Client: What is the target, and where is its site?

Consultant: It is a UvrD-like helicase C-terminal domain-containing protein from Cellulomonas sp. Leaf395, possibly just one domain of it. The site spans several helices, a strand and loops, mixing aromatic, aliphatic and charged side chains. All structures and outcomes here come from computation, not from measured binding.

Client: The target sequence is: MRILDVPYERAIGEADDMVDTLLEEGWLPGQIALLATGSRHQLQVELVDGAGHDGYWDGFFAGEEVFWAHVLGFKGLERTVVILAVNGFREIERARTLLYTGLSRARVLLVVVGPRAEIERIGGDGVRKRLERAQVV

The starting design, an 87-residue minibinder, is: NNESELNSEQAQAMLWFLLAEVYLAIKADDDEEIRKAVKDLLKEFPGLSNSIFVRRYRESLKEVGFSKKEISEQSRILLKLLKKYRQ

A model of the two together, with the target as the first chain:
């Protein structure tokens, strides 16, 4: 598990940069999902608008490209590597639920990108203890 | 009630994704986003009944950790929207 401590407004941009870092480390694009907790990533919106839902999901199951999704819509799915961009929460009463959903989506590597103090506050002691063991990026 | 449309992993993932998009649109309180999300759901699964949509929605919200009260309220809202846009 890795943690990149940045404010909410920088979470998406830093998560995008993390995709490039992971590719340089040798991870394949099809192994990576970038999940947002707040506003959707612009590439999710563009892919759905341009390719439709069928084309968007064909891309996920083909396993050849990075997948961009909101964490709620990714429930029940997994990728080898998940970048969890904690870019805010539209509904504060769901913040812990969305955070916990995102924290469980990676098979091998989870990279958390967002404000560490807020993530620990929302997640509680269990999340705090996981982040204490994480590699600080 | 044609659950055979849900016989693949891709169809099941798409169904939940579209239901999640409806939930997120409702929480954004954006009428155009809600209309688009519900119409997309109905377009992609034209053979599914409202009762199947609502059952799958309830099951997934429960797995995510929603309370029984919230699931009941969200299910009622979804059913109203499905009836409105299926016409």
């Amino acid at each position: 598990m890795r943690i990149l401590d940045v404010p909410y407004e920088r979470a998406i941009g830093e998560a995008d940069d993390m995709v490039d870092t992971l590719l340089e480390e040798g991870w394949l694009p099809g192994q990576i999902a970038l999940l947002a907790t707040g506003s959707r990533h612009q590439l999710q919106v563009e892919l759905v608008d341009g390719a439709g839902h069928d084309g968007y999901w064909d891309g996920f199951f083909a396993g050849e490209e990075v997948f961009w999704a909101h964490v709620l819509g990714f429930k029940g799915l997994e990728r080898t590597v998940v970048i969890l961009a904690v870019n805010g929460f539209r509904e504060i009463e769901r913040a812990r639920t969305l955070l916990y959903t995102g924290l469980s989506r990676a098979r091998v590597l989870l990279v958390v990108v967002g404000p560490r103090a807020e993530i620990e506050r929302i997640g509680g002691d269990g999340v705090r203890k996981r982040l204490e063991r994480a590699q600080v990026v | 009630n044609n659950e055979s449309e849900l016989n693949s992993e891709q169809a099941q993932a798409m169904l939940w994704f579209l239901l999640a998009e409806v939930y997120l649109a409702i929480k954004a309180d954006d009428d155009e986003e809600i209309r688009k999300a519900v119409k997309d759901l109905l377009k992609e699964f034209p053979g599914l009944s409202n009762s199947i949509f609502v059952r799958r929605y309830r099951e997934s919200l429960k797995e995510v950790g929603f309370s029984k009260k919230e699931i009941s309220e969200q299910s009622r809202i979804l059913l109203k929207l499905l009836k409105k846009y299926r016409q």

With that as the baseline, what does E44D+E63A do?

Consultant: It is predicted to be deleterious. Binder Glu44 lies against target His53, near the like-charged Asp54, while binder Glu63 forms a salt bridge with target Lys75. The variant cannot be placed reliably, so its contacts are unknown and neither change can be singled out.

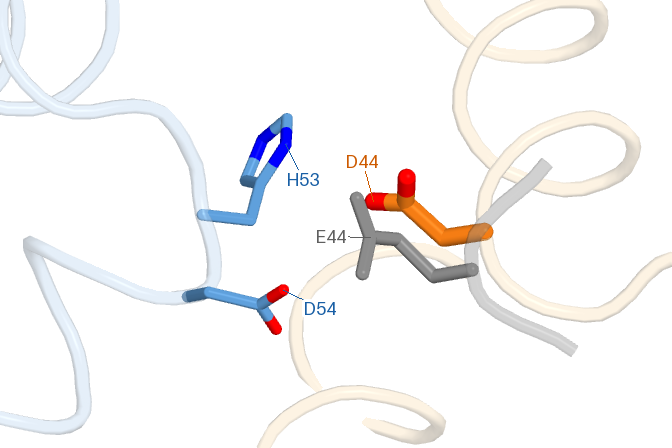
E44D beside target His53 and Asp54, with the old side chain gray, the new one orange and target residues blue. Each close-up shows one of several predicted models, with close polar atoms joined by dashes; some don't hold up in repeat predictions, and the text doesn't count them.

Client: What about Q10K?

Consultant: That is computed to be favorable and becomes the baseline. In the binder's second helix, Gln10 touches target Trp57 and Phe61 and hydrogen-bonds to Asp58. Lysine keeps the aromatic contacts, forms salt bridges with target Asp54 and Asp58, and hydrogen-bonds to the Asp54 backbone. A long chain with a positive tip seems to suit aromatics bordered by acids.

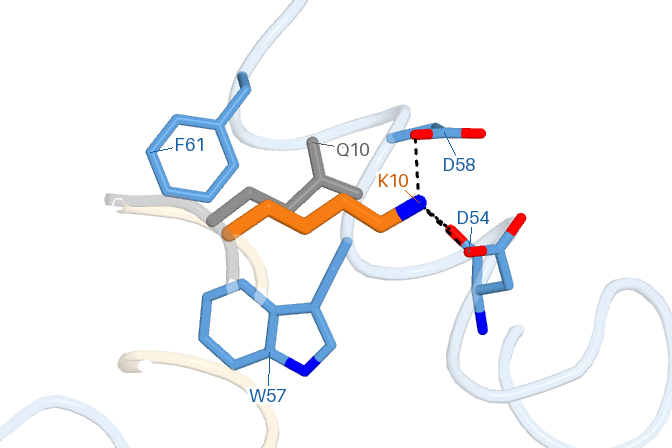
Q10K with target Asp54, Trp57, Asp58 and Phe61.

Client: And F17M, further along that helix?

Consultant: It is predicted to be neutral, so Phe17 stays. Both side chains rest against target His53, Tyr56 and Trp57, suggesting that flexible hydrophobic bulk can stand in for a ring.

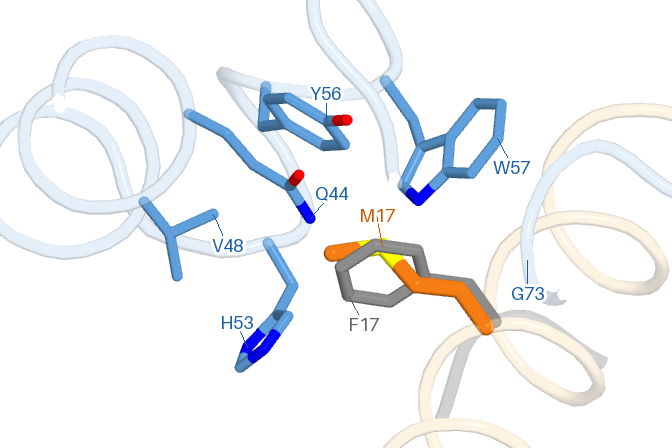
F17M near target His53, Tyr56 and Trp57.

Client: How does L24A+D40N fare?

Consultant: The pair is predicted to bind worse. Binder Leu24 contacts target His70 and Leu72, and its backbone hydrogen-bonds to Arg90; alanine makes no lasting contact. Binder residue 40 touches target His53 either way. Lost leucine packing is the likelier cause, though this trial doesn't isolate it.

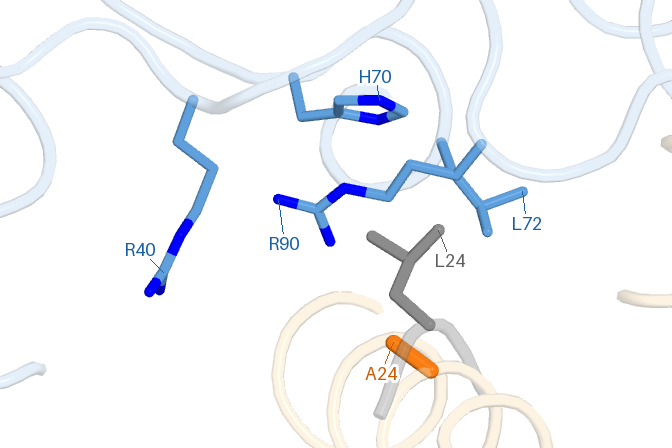
L24A with target Arg40, His70, Leu72 and Arg90.

Client: What happens with Y23E?

Consultant: It is computed to be unfavorable. Binder Tyr23 leans on target Leu72 and hydrogen-bonds to Glu91. Glutamate only grazes Leu72, and binder Trp16 also loses its hold on target Leu72 and Gly73. An acid probably fits poorly between a hydrophobic residue and another acid.

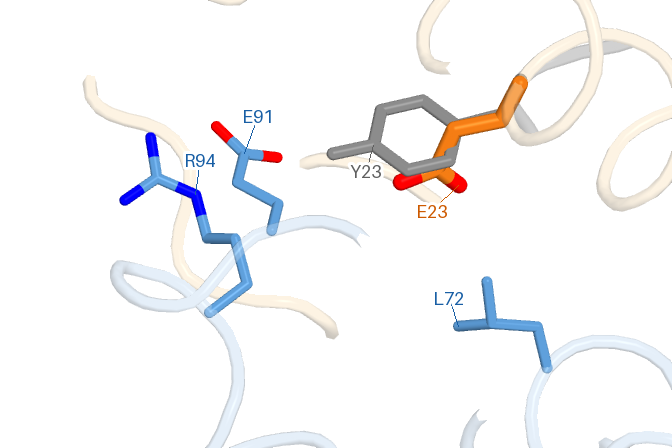
Y23E with target Leu72, Glu91 and Arg94.

Client: And K10N?

Consultant: It is predicted to be strongly deleterious, and no dependable binding arrangement emerges. Short, uncharged asparagine presumably cannot replace lysine's salt bridges to target Asp54 and Asp58 or its reach across Trp57 and Phe61.

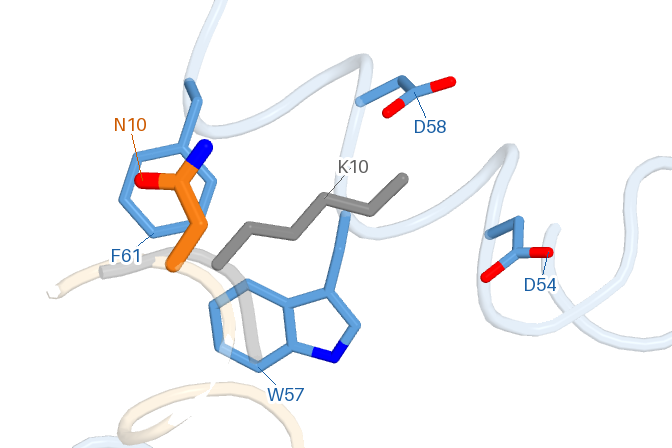
K10N with target Asp54, Trp57, Asp58 and Phe61.

Client: What does W16E do?

Consultant: The variant is predicted to bind worse. Binder Trp16 covers target Leu72, Gly73 and Lys75 and hydrogen-bonds to the Leu72 backbone. Glutamate trades all that for a salt bridge with Lys75, apparently too little compensation.

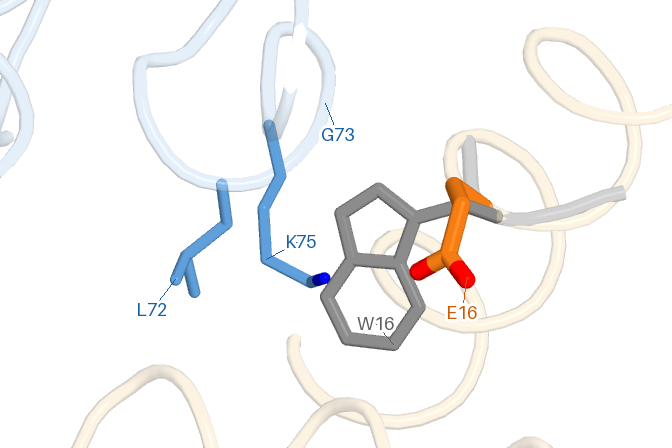
W16E with target Leu72, Gly73 and Lys75.

Client: How about W16F+K27R?

Consultant: Together they are computed to be unfavorable. Phenylalanine covers tryptophan's patch plus target Phe74, but lacks the ring NH to donate the backbone hydrogen bond. At binder position 27, arginine still touches target Glu91, but the salt bridge shifts from Glu91 to Glu93. Either change could be responsible.

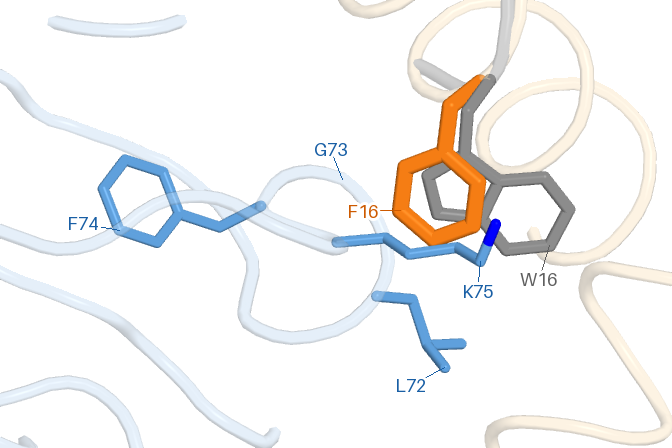
W16F with target Leu72, Gly73, Phe74 and Lys75.

Client: And Y23F+E33Q+E44Q?

Consultant: That set is predicted to be deleterious. Binder Phe23 touches target Leu72 and Arg94 but loses the hydrogen bond to Glu91. In the binder's third helix, Gln33 gives up salt bridges to target Arg40 and Arg90, and Gln44 merely brushes target His53 and Asp54. The lost polar pairings may matter, but their effects can't be separated.

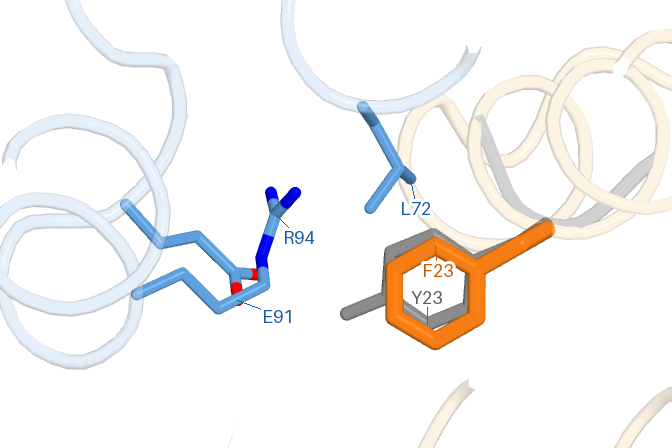
Y23F with target Leu72, Glu91 and Arg94.

Client: What about K27V?

Consultant: It is predicted to bind better and joins the baseline. Near the end of the binder's second helix, lysine's salt bridge with target Glu91 gives way to valine nestling against Arg90 and Glu91. Valine may suit their aliphatic stems while removing a positive charge near Arg90.

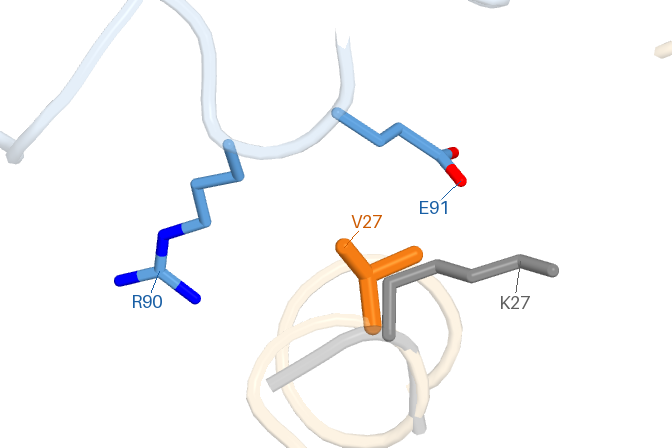
K27V with target Arg90 and Glu91.

Client: How does K10F compare?

Consultant: It is computed to be unfavorable. The ring contacts target Asp54, Trp57, Asp58 and Phe61, but lysine's salt bridges vanish. Packing alone seems not to replace charge pairing here.

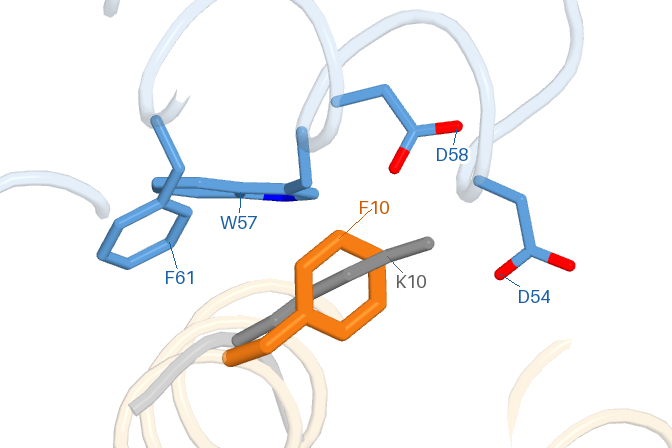
K10F with target Asp54, Trp57, Asp58 and Phe61.

Client: And K10H+V64Y+F66D?

Consultant: The combination is predicted to bind far worse. Binder His10 keeps the aromatic contacts but has a hydrogen bond to target Asp58 in place of salt bridges. Binder Tyr64 leaves target Lys75, reaches Thr101 and hydrogen-bonds to the Leu72 backbone, while binder Trp16 loses that same bond, perhaps through crowding. In a binder loop, Asp66 swaps phenylalanine's packing against target Arg94 and Thr97 for a salt bridge with Arg94. Any of these could contribute.

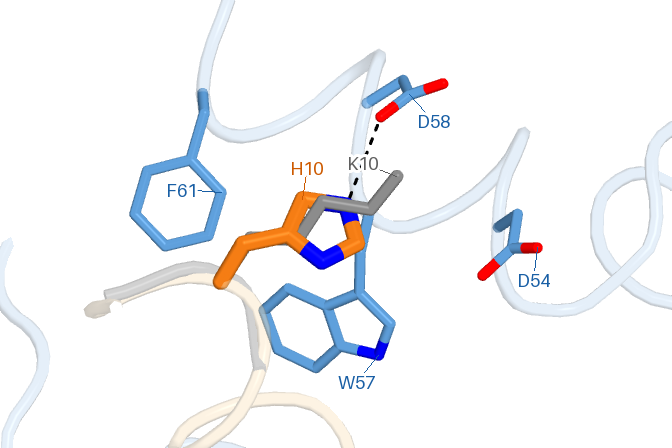
K10H with target Asp54, Trp57, Asp58 and Phe61.

Client: What comes of W16R+L24D+S60I?

Consultant: It is computed to be strongly unfavorable. Binder Arg16 hydrogen-bonds to the target backbone but no longer covers Leu72 and Gly73. Binder Asp24 abandons target His70 and Leu72 for a salt bridge with Arg40, which binder Glu33 loses. Binder residue 60 shifts from target Lys75 to Leu72. The new polar links probably cannot repay the lost hydrophobic cover, though no change is isolated.

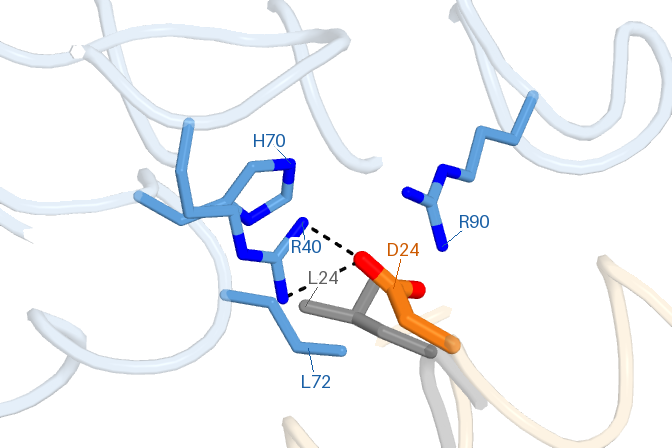
L24D with target Arg40, His70, Leu72 and Arg90.

Client: And S51D+K80E?

Consultant: They are predicted to be beneficial, and both enter the baseline. These positions, in the binder's fourth and fifth helices, make no sustained contact with the target before or after, so contacts don't explain the gain.

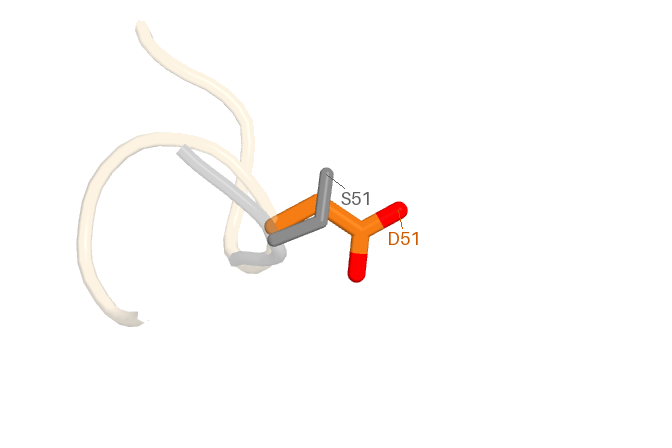
S51D, with no target residue close enough to draw.

Client: What does K10R+F17Y+E70R do?

Consultant: It is computed to be favorable, and the baseline takes all three. Binder Arg10 retains lysine's salt bridges and backbone hydrogen bond, and still touches target Phe61, though not Trp57. Binder Tyr17 keeps phenylalanine's contacts and adds a hydrogen bond to target His53. In the binder's fifth helix, residue 70 switches its salt bridge from target Arg94 to Glu91, while remaining beside the now like-charged Arg94. The credit belongs to the set.

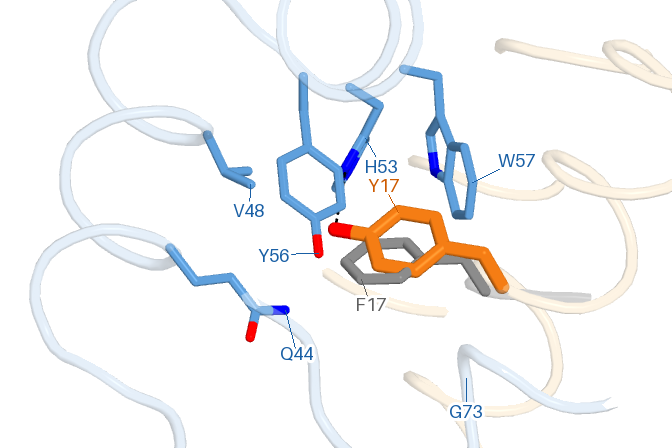
F17Y near target His53, Tyr56 and Trp57.

Client: What about L24A alone?

Consultant: It is predicted to bind far worse. Alanine loses leucine's contacts with target His70 and Leu72 and only skims Arg40 and Arg90. With the change isolated, hydrophobic reach looks important at this position.

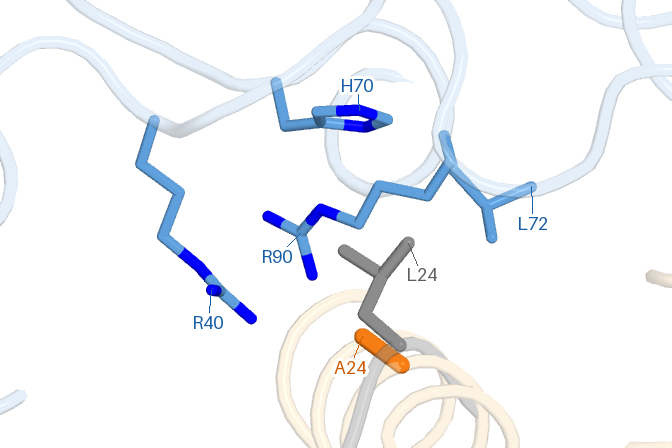
L24A with target Arg40, His70, Leu72 and Arg90.

Client: And E44L?

Consultant: It is predicted to be neutral, so Glu44 remains. Leucine removes the like charge near target Asp54 and touches His53. That repulsion apparently costs little.

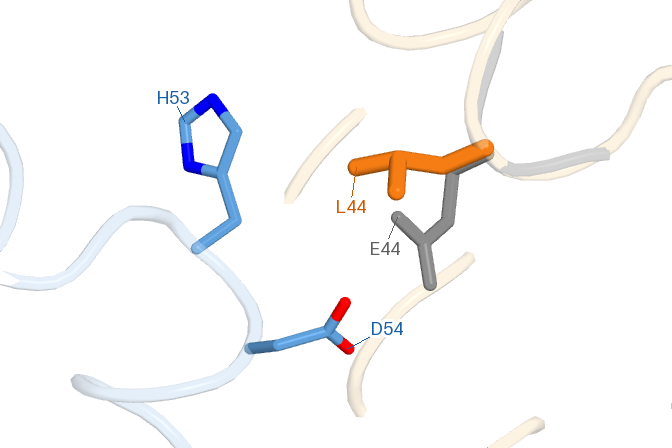
E44L beside target His53 and Asp54.

Client: How does R10W+L24S+R70K fare?

Consultant: It is predicted to be strongly deleterious, with no trustworthy placement on the target. Tryptophan removes the charge facing target Asp54 and Asp58, and serine the bulk facing His70 and Leu72, while lysine keeps the charge that faced Glu91. Earlier trials make the first two plausible causes, but new contacts can't be assessed.

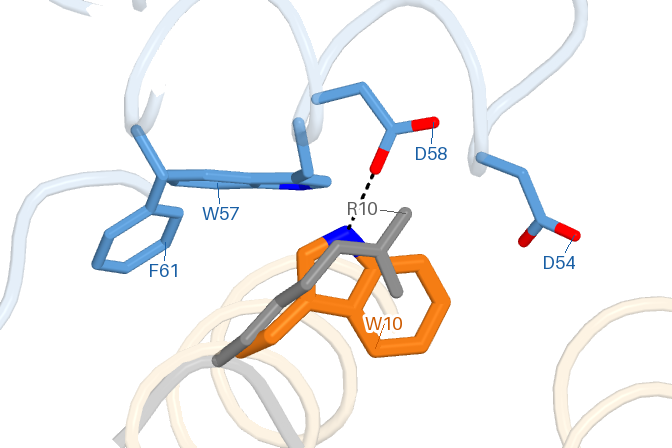
R10W with target Asp54, Trp57, Asp58 and Phe61.

Client: And E44K+S60I+R70Y?

Consultant: That is computed to be unfavorable. Binder Lys44 gains a salt bridge with target Asp54, but Ile60 loses serine's contact with target Lys75. Binder Tyr70 leaves target Arg94 and only brushes Glu91, losing the salt bridge. Binder Trp16 also loosens against target Leu72. The losses may outweigh the new pairing.

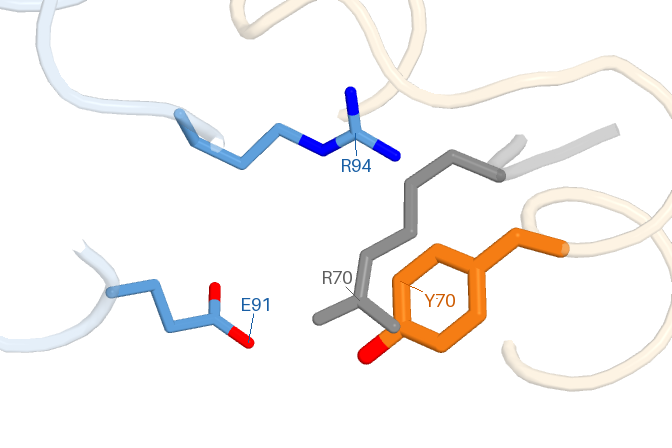
R70Y with target Glu91 and Arg94.

Client: Which design comes out best overall?

Consultant: The one carrying Q10R+F17Y+K27V+S51D+E70R+K80E. It is predicted to bind far better than the start, with a confidently modelled interface.

Its sequence is: NNESELNSERAQAMLWYLLAEVYLAIVADDDEEIRKAVKDLLKEFPGLSNDIFVRRYRESLKEVGFSKKRISEQSRILLELLKKYRQ

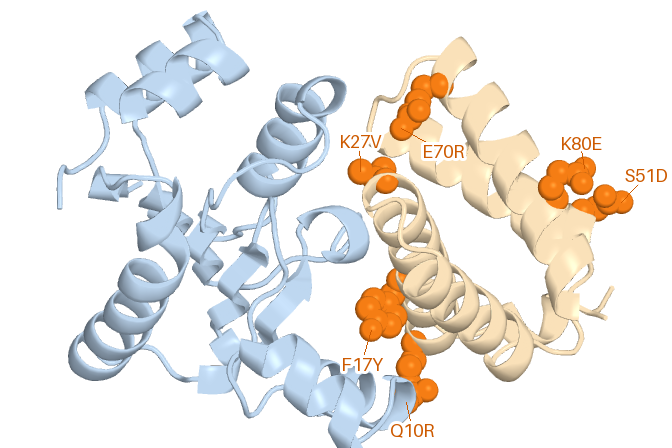
The final complex, with the target pale blue, the binder pale orange and side chains that differ from the start as orange spheres.

Client: So what does this target want from a binder?

Consultant: The predictions favor an interface carried mainly by the binder's second helix. Position 10 wants lysine or arginine facing target Asp54 and Asp58. Binder Trp16, Tyr23 and Leu24 surround target Leu72, with Trp16 hydrogen-bonding to its backbone and Tyr23 to Glu91. Position 17 accepts phenylalanine or methionine against target His53, Tyr56 and Trp57, and tyrosine appears in the best design. Position 27 prefers valine to lysine. Binder Asp51, Arg70 and Glu80 have support only in combination, and position 44 tolerates leucine.

The predictions argue against losing the positive charge at binder position 10, shrinking Leu24, or putting acids at 16 or 23. Around target Leu72, they favor keeping hydrophobic cover over trading it for a salt bridge.